A phenylalanine on one of the target's helices marks the binding site, where it sits among hydrophobic side chains and several aspartates. The target is the receiver domain of a two-component response regulator from Bacteroidota, and the binder is a 71-residue helical minibinder. All complexes described here are computed models, and all binding outcomes are predictions rather than measurements.

Target sequence: MKNLNLYLADDDNDDRELFVEALSEIDIPTTVTQFDNGVDLMDDLFSAKPLPDAIYLDLNMPLMNGFECLTDIRNFQRFDAIKVIVYSTFHRDREVNQLQTDGANQYIQKPTSFEDLKIMLHKSLESMASASTTEEGNTPFVILV

Starting binder: MEPEDREAERRRRIEILREEARSLEQFIERLQRIFQNSKDSEDREKIRRLLFRMRAMLRELRAQLRREERQ

The two are predicted to dock like this:
Amino acid sequence: MKNLNLYLADDDNDDRELFVEALSEIDIPTTVTQFDNGVDLMDDLFSAKPLPDAIYLDLNMPLMNGFECLTDIRNFQRFDAIKVIVYSTFHRDREVNQLQTDGANQYIQKPTSFEDLKIMLHKSLESMASASTTEEGNTPFVILV
Amino acid sequence: MEPEDREAERRRRIEILREEARSLEQFIERLQRIFQNSKDSEDREKIRRLLFRMRAMLRELRAQLRREERQ
Repeated sequence: MKNLNLYLADDDNDDRELFVEALSEIDIPTTVTQFDNGVDLMDDLFSAKPLPDAIYLDLNMPLMNGFECLTDIRNFQRFDAIKVIVYSTFHRDREVNQLQTDGANQYIQKPTSFEDLKIMLHKSLESMASASTTEEGNTPFVILV
Repeated sequence: MEPEDREAERRRRIEILREEARSLEQFIERLQRIFQNSKDSEDREKIRRLLFRMRAMLRELRAQLRREERQ
């Protein structure tokens, strides 16, 4: 199974640590690069380095927030292959639906338990790792337990 | 590659270049606004570095576009 190269953009250090810890308990191989603001995320995306397979994107970040990052990422064709998973606190249904329209591939509301976090991340990662099944589009936009 | 396929591919490259240029212009405009509203010196330096790179990319892209449009 090929390693998934993941970016995590979130200004909350505790949330980043929990995310990484949850990934370590999922038996899908991943590498995580972390960012605490949208400007550093975008700077990295325009570097010469290989692009990530997916970005887990918090909406509430300083400098450039996650809504702005999503818009800018989706405005460049060079980033079309990157899966963008919005990983954030509660938002109203209208805002969540707008994220899908803006080009987000999945939405995960940050759960209140570590076990739920592992379940949601596992589902998200499985949808990306299962490209060999040829079945696509059956993964719901909102990932739930 | 046949000549008509080569010409179709050229037109596609021009469309891609034009779209990316528009996206760079919009992104640069957003970065300029963020820079103007930012007060922290470290934040301003990060934005300035990214702006410099994006402006350089846009100049390169516009030069490529002119070359493709002239044939």

The binder's first helix faces target residues M64, D72 and F76, while its second faces V39, D40, D43 and F46. Each variant is built on and compared with the template, the best design up to that point.

## Variant 1

M57L with R59V is a predicted gain for binding. On the second helix, leucine keeps the methionine's hydrophobic contact with target F46, while neither side chain at position 59 holds a steady contact. Nearby, binder L50 now reaches target V39 and M42, and binder R53 leans against F46. Better packing may explain the gain, though neither replacement can be credited alone. This variant becomes the template.

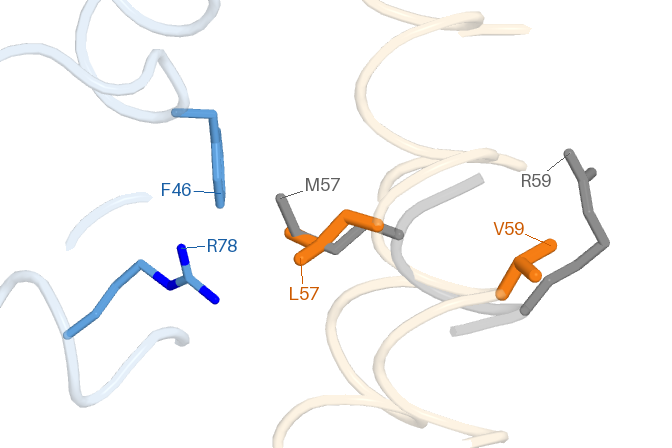
M57L and R59V with target F46 and R78, showing old side chains in gray, new ones in orange and target residues in blue. These views use one predicted model apiece and draw its polar contacts as dashes; the text counts only contacts that most of the models share.

## Variant 2

After F27Q and L50M, the binder likely binds far more loosely. On the first helix, F27 lies against target M42, F46, M64, D72 and F76, whereas glutamine reaches only D72, with a hydrogen bond. M50 keeps the leucine's partners, so a polar group in a largely hydrophobic pocket is the likelier cause.

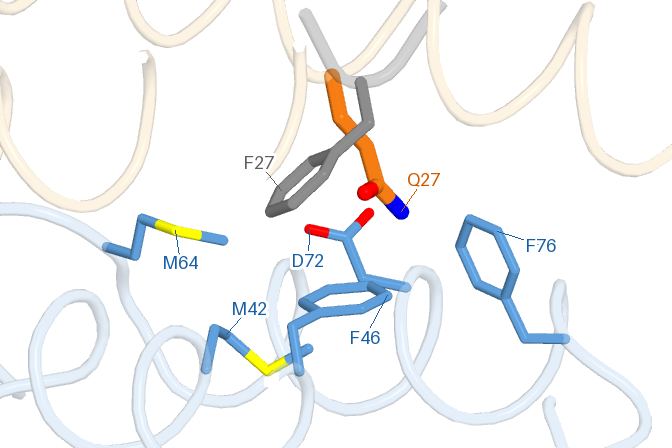
F27Q with target M42, F46, M64, D72 and F76.

## Variant 3

The predicted grip of the K46Y and L50I variant loosens sharply. Tyrosine trades the lysine's salt bridge with target D40 for a hydrogen bond. Isoleucine, which branches closer to the backbone than leucine, touches target D43 but loses V39 and M42. Binder F27 also slips off target D72 and F76, suggesting a disturbance across both helices.

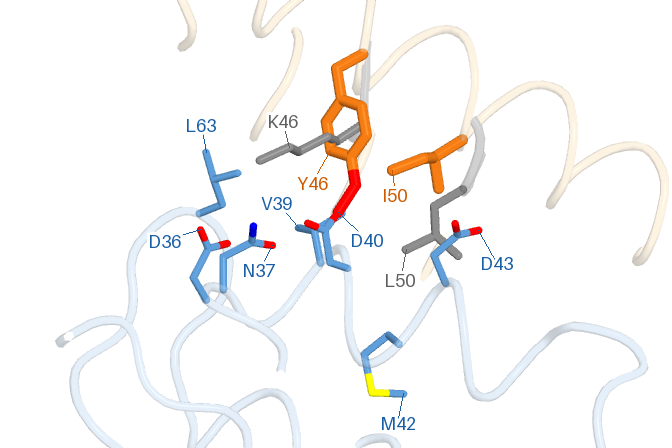
K46Y and L50I with target V39, D40, M42 and D43.

## Variant 4

Owing to R30L and K46V, the complex is predicted to weaken greatly. In the template, R30 on the first helix pairs with target D72, and K46 on the second with target D40. Removing both salt bridges is a plausible cause, but the variant's placement is too uncertain for its contacts to be read.

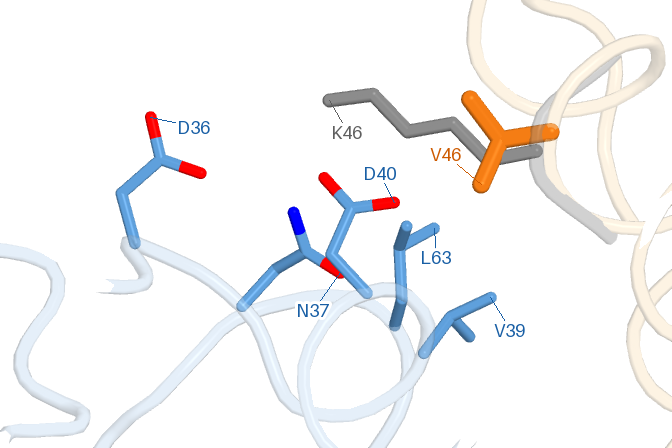
K46V, with the variant overlaid on the template's pose, near target V39, D40 and L63.

## Variant 5

With I16V and L57W in this binder, predicted binding goes down. The shorter valine on the first helix only grazes target Q77, which isoleucine rests against. Tryptophan leaves target F46 for R78, perhaps because it is too bulky for the leucine's place.

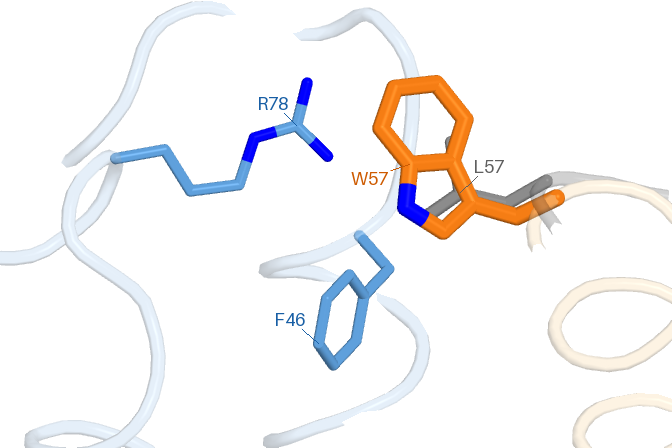
L57W with target F46 and R78.

## Variant 6

Following D43E and L50I, the complex shows impaired binding in the model. Binder E43 touches target L63 just as the aspartate does. I50 again loses target V39 and M42, and binder F27 again leaves target D72 and F76. The repetition points to L50I, although it is not tested alone.

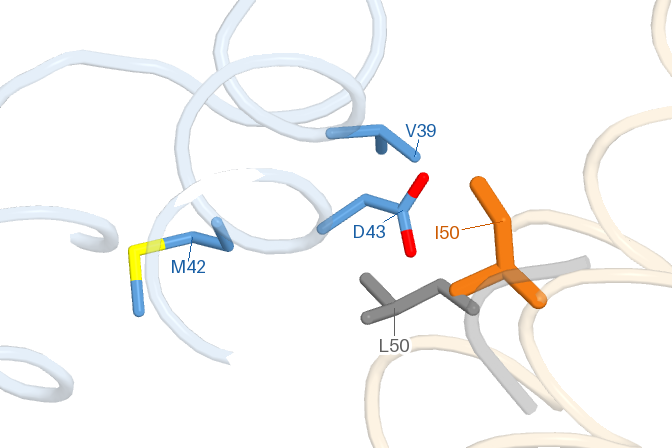
L50I with target V39, M42 and D43.

## Variant 7

K46R with R53Y is a predicted loss for binding. Arginine preserves the salt bridge with target D40 and adds contact with V39. On the same helix, Y53 touches target F46 and hydrogen-bonds to its backbone, but gives up the salt bridge with target D43. That change may contribute, as may binder L50's withdrawal from target V39 and M42.

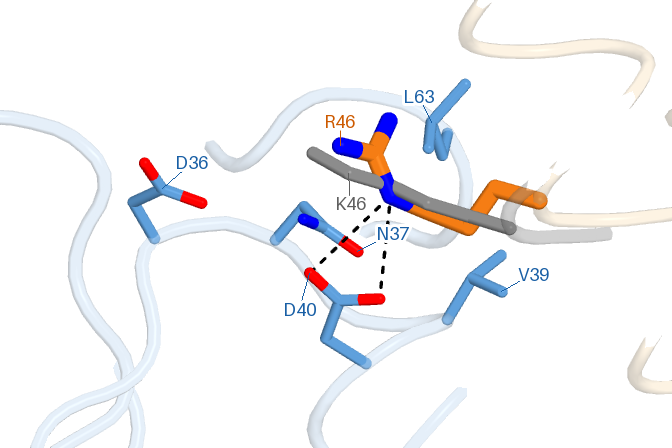
K46R with target V39, D40 and L63.

## Variant 8

After F27L and R53Q, the binder likely binds about as before. Leucine retains only target M64 from the phenylalanine's pocket. Glutamine replaces the salt bridge to target D43 with a hydrogen bond, stays against F46 and bonds to the S47 backbone. Keeping position 27 hydrophobic and position 53 bonded to D43 may suffice, and the template stands.

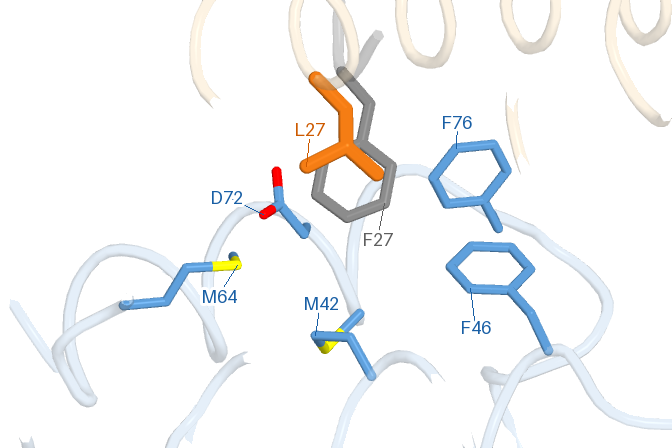
F27L with target M42, F46, M64, D72 and F76.

## Variant 9

The modelled grip of the E19Q and R49Y variant loosens. On the first helix, Q19 turns a glancing contact with target Q77 into a hydrogen bond. On the second, R49 forms salt bridges with target D40 and D43, whereas tyrosine merely brushes D43. Losing a positive charge beside these aspartates probably outweighs the new bond.

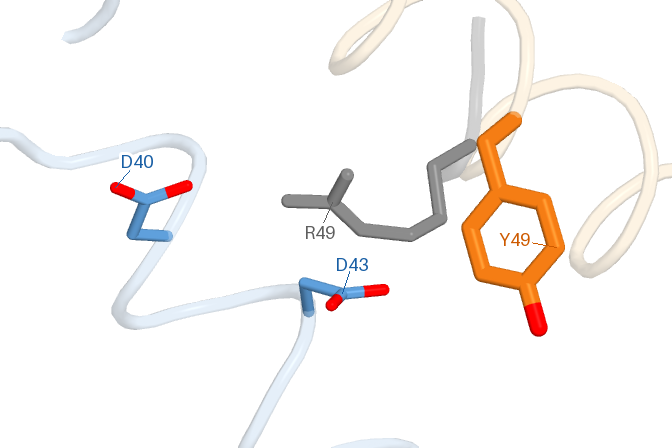
R49Y with target D40 and D43.

## Variant 10

Owing to R30M and R49E, the complex is expected to weaken. The salt bridges from R30 to target D72 and from R49 to target D40 and D43 vanish, and the binder docks differently. M30 now meets target F46 and S47, while E49 finds no lasting partner, consistent with repulsion from the aspartates.

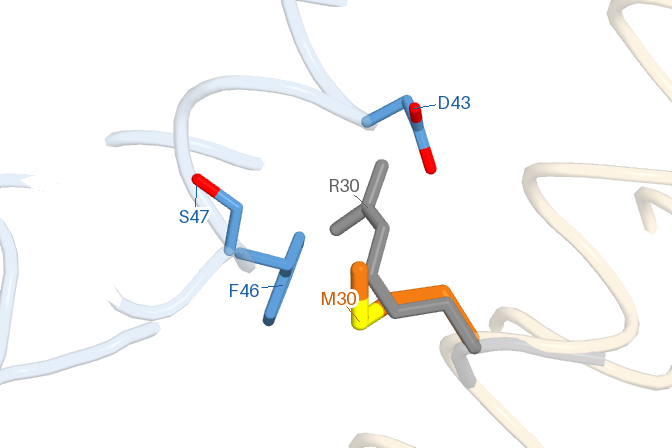
R30M, with the template overlaid on the new pose, near target D43, F46 and S47.

## Variant 11

With E20I and R30E in this binder, predicted binding goes down steeply. In the template's first helix, E20 touches target F76 and pairs with R78, while R30 pairs with target D72. The binder shifts to another pose, in which neither new residue holds the target. Removing one charge and reversing the other probably undoes this helix's electrostatic match.

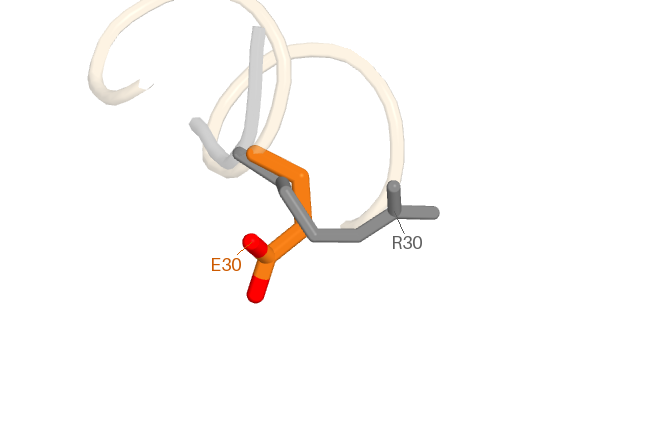
R30E, with the template overlaid on the new pose and no target residue near enough to draw.

## Variant 12

Following L24I and Q32E, the complex shows improved binding in the model. Both lie on the first helix, where isoleucine rests against target F76 as leucine does, and position 32 stays without a steady partner. The contacts do not explain the gain. This variant becomes the template.

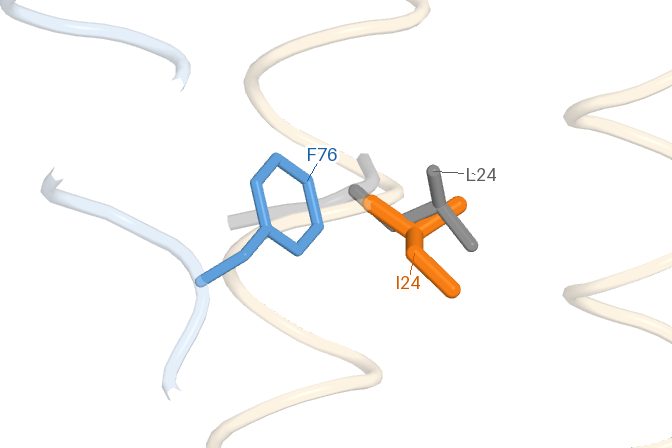
L24I with target F76.

## Variant 13

I34V with L50K is a large predicted loss for binding. On the first helix, I34 only skims target L63 and M64, whereas L50 sits against V39, M42 and D43. Placing a charge on that partly hydrophobic patch is the likelier problem, but the variant has no reliable modelled position to confirm this.

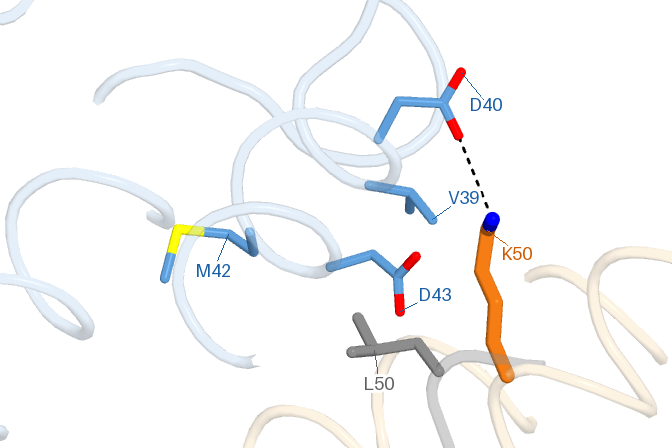
L50K with target V39, D40, M42 and D43.

## Variant 14

After A8E and R49K, the binder likely binds much as before. Position 8, early in the first helix, makes no steady contact in either form. In the current template R49 only grazes target D43, and lysine forms a salt bridge with it. The two positive side chains appear interchangeable here.

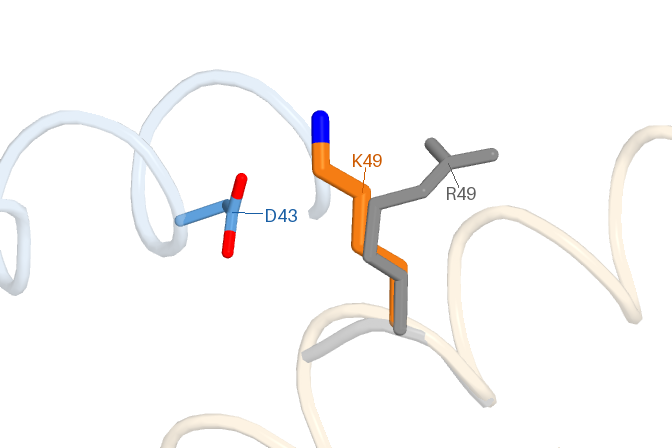
R49K with target D43.

## Variant 15

The predicted grip of the I16D and R49K variant neither tightens nor loosens appreciably. K49 again pairs with target D43. Aspartate at position 16, like the current template's isoleucine, hardly reaches target Q77, which may explain why so different a side chain is tolerated.

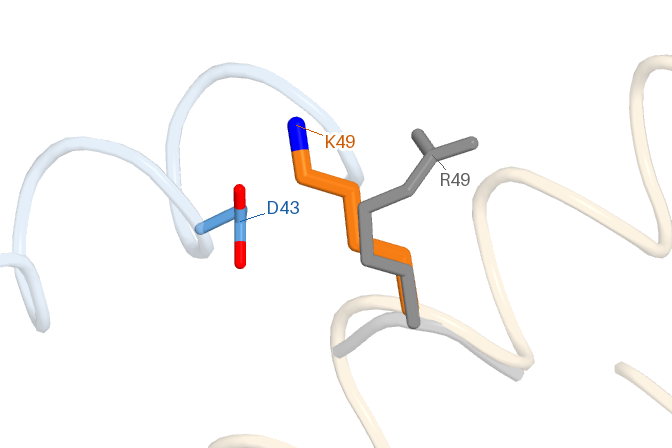
R49K with target D43.

## Variant 16

With R18K and S38T, the complex is expected to hold about as before. Position 18 on the first helix has no steady partner in either form, and T38, in the loop between the helices, gains only a faint contact with target L63. Both are conservative replacements outside the core of the interface.

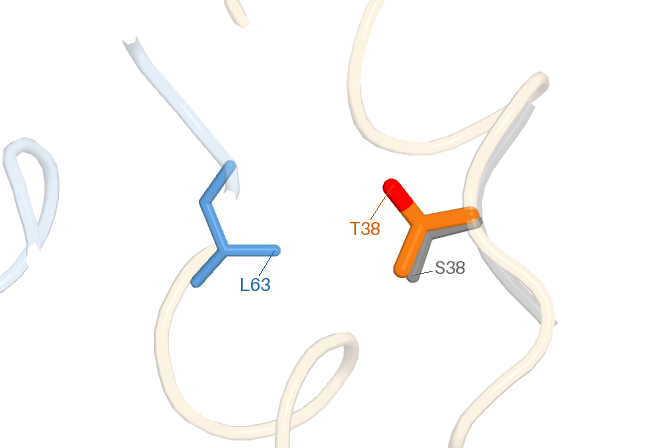
S38T with target L63.

## Variant 17

With F27M and K46Y in this binder, predicted binding roughly stays put. Flexible, nonpolar methionine keeps target F46, D72 and F76, though not M42 or M64. Y46 loses the salt bridge but lies against target V39 and D40. Tyrosine can therefore be accommodated, which adds to the suspicion of L50I in variant 3.

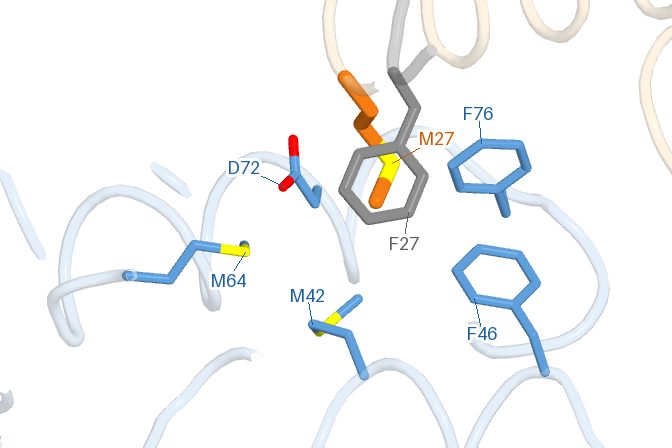
F27M with target M42, F46, M64, D72 and F76.

## Variant 18

Following F27W and L31F, the complex shows severely impaired binding in the model. Tryptophan hydrogen-bonds to target D72 but loses the phenylalanine's hydrophobic contacts. One helical turn away, F31 presses against target M64, which leucine only grazes. The two enlarged side chains may be more than the pocket can hold.

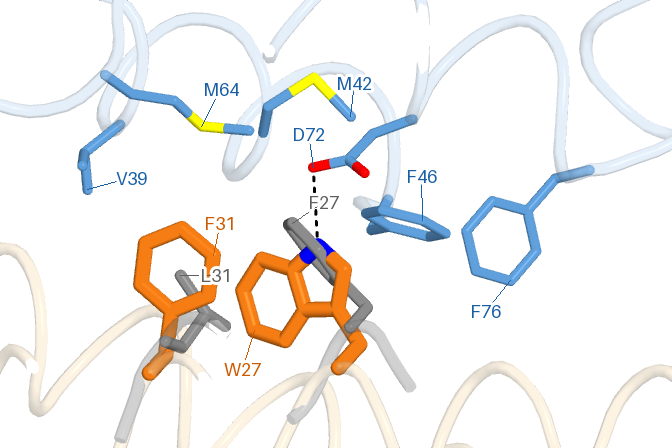
F27W and L31F with target V39, M42, F46, M64, D72 and F76.

## The best design

Variant 12 is the best overall, carrying L24I, Q32E, M57L and R59V. Its interface is modelled with confidence, and it is predicted to bind far better than the starting design.

Final binder: MEPEDREAERRRRIEILREEARSIEQFIERLERIFQNSKDSEDREKIRRLLFRMRALLVELRAQLRREERQ

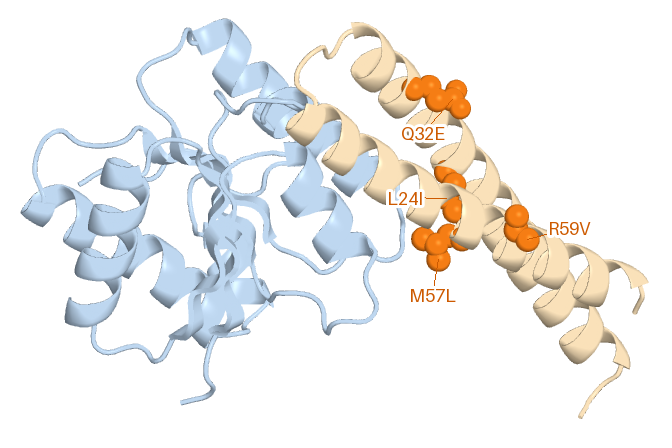
The final complex, with the target in pale blue, the binder in pale orange and side chains that differ from the start as orange spheres.

## What the target wants

The predictions favor a hydrophobic core ringed by complementary charges, although paired replacements make each assignment an inference. Binder position 27 suits phenylalanine in the pocket around target M42, F46, M64 and F76, and tolerates leucine or methionine. Position 50 suits leucine against target V39 and M42. Binder I24 covers target F76, while M54 and L57 cover target F46.

Around this core, the models favor binder E20 opposite target R78, R30 opposite D72, K46 opposite D40, and R53 with a positive residue at 49 opposite D43. Tyrosine at 46 and glutamine at 53 are tolerated in some combinations. They disfavor glutamine at 27, tryptophan at 27 or 57, isoleucine or lysine at 50, and uncharged or acidic replacements at 30 and 49.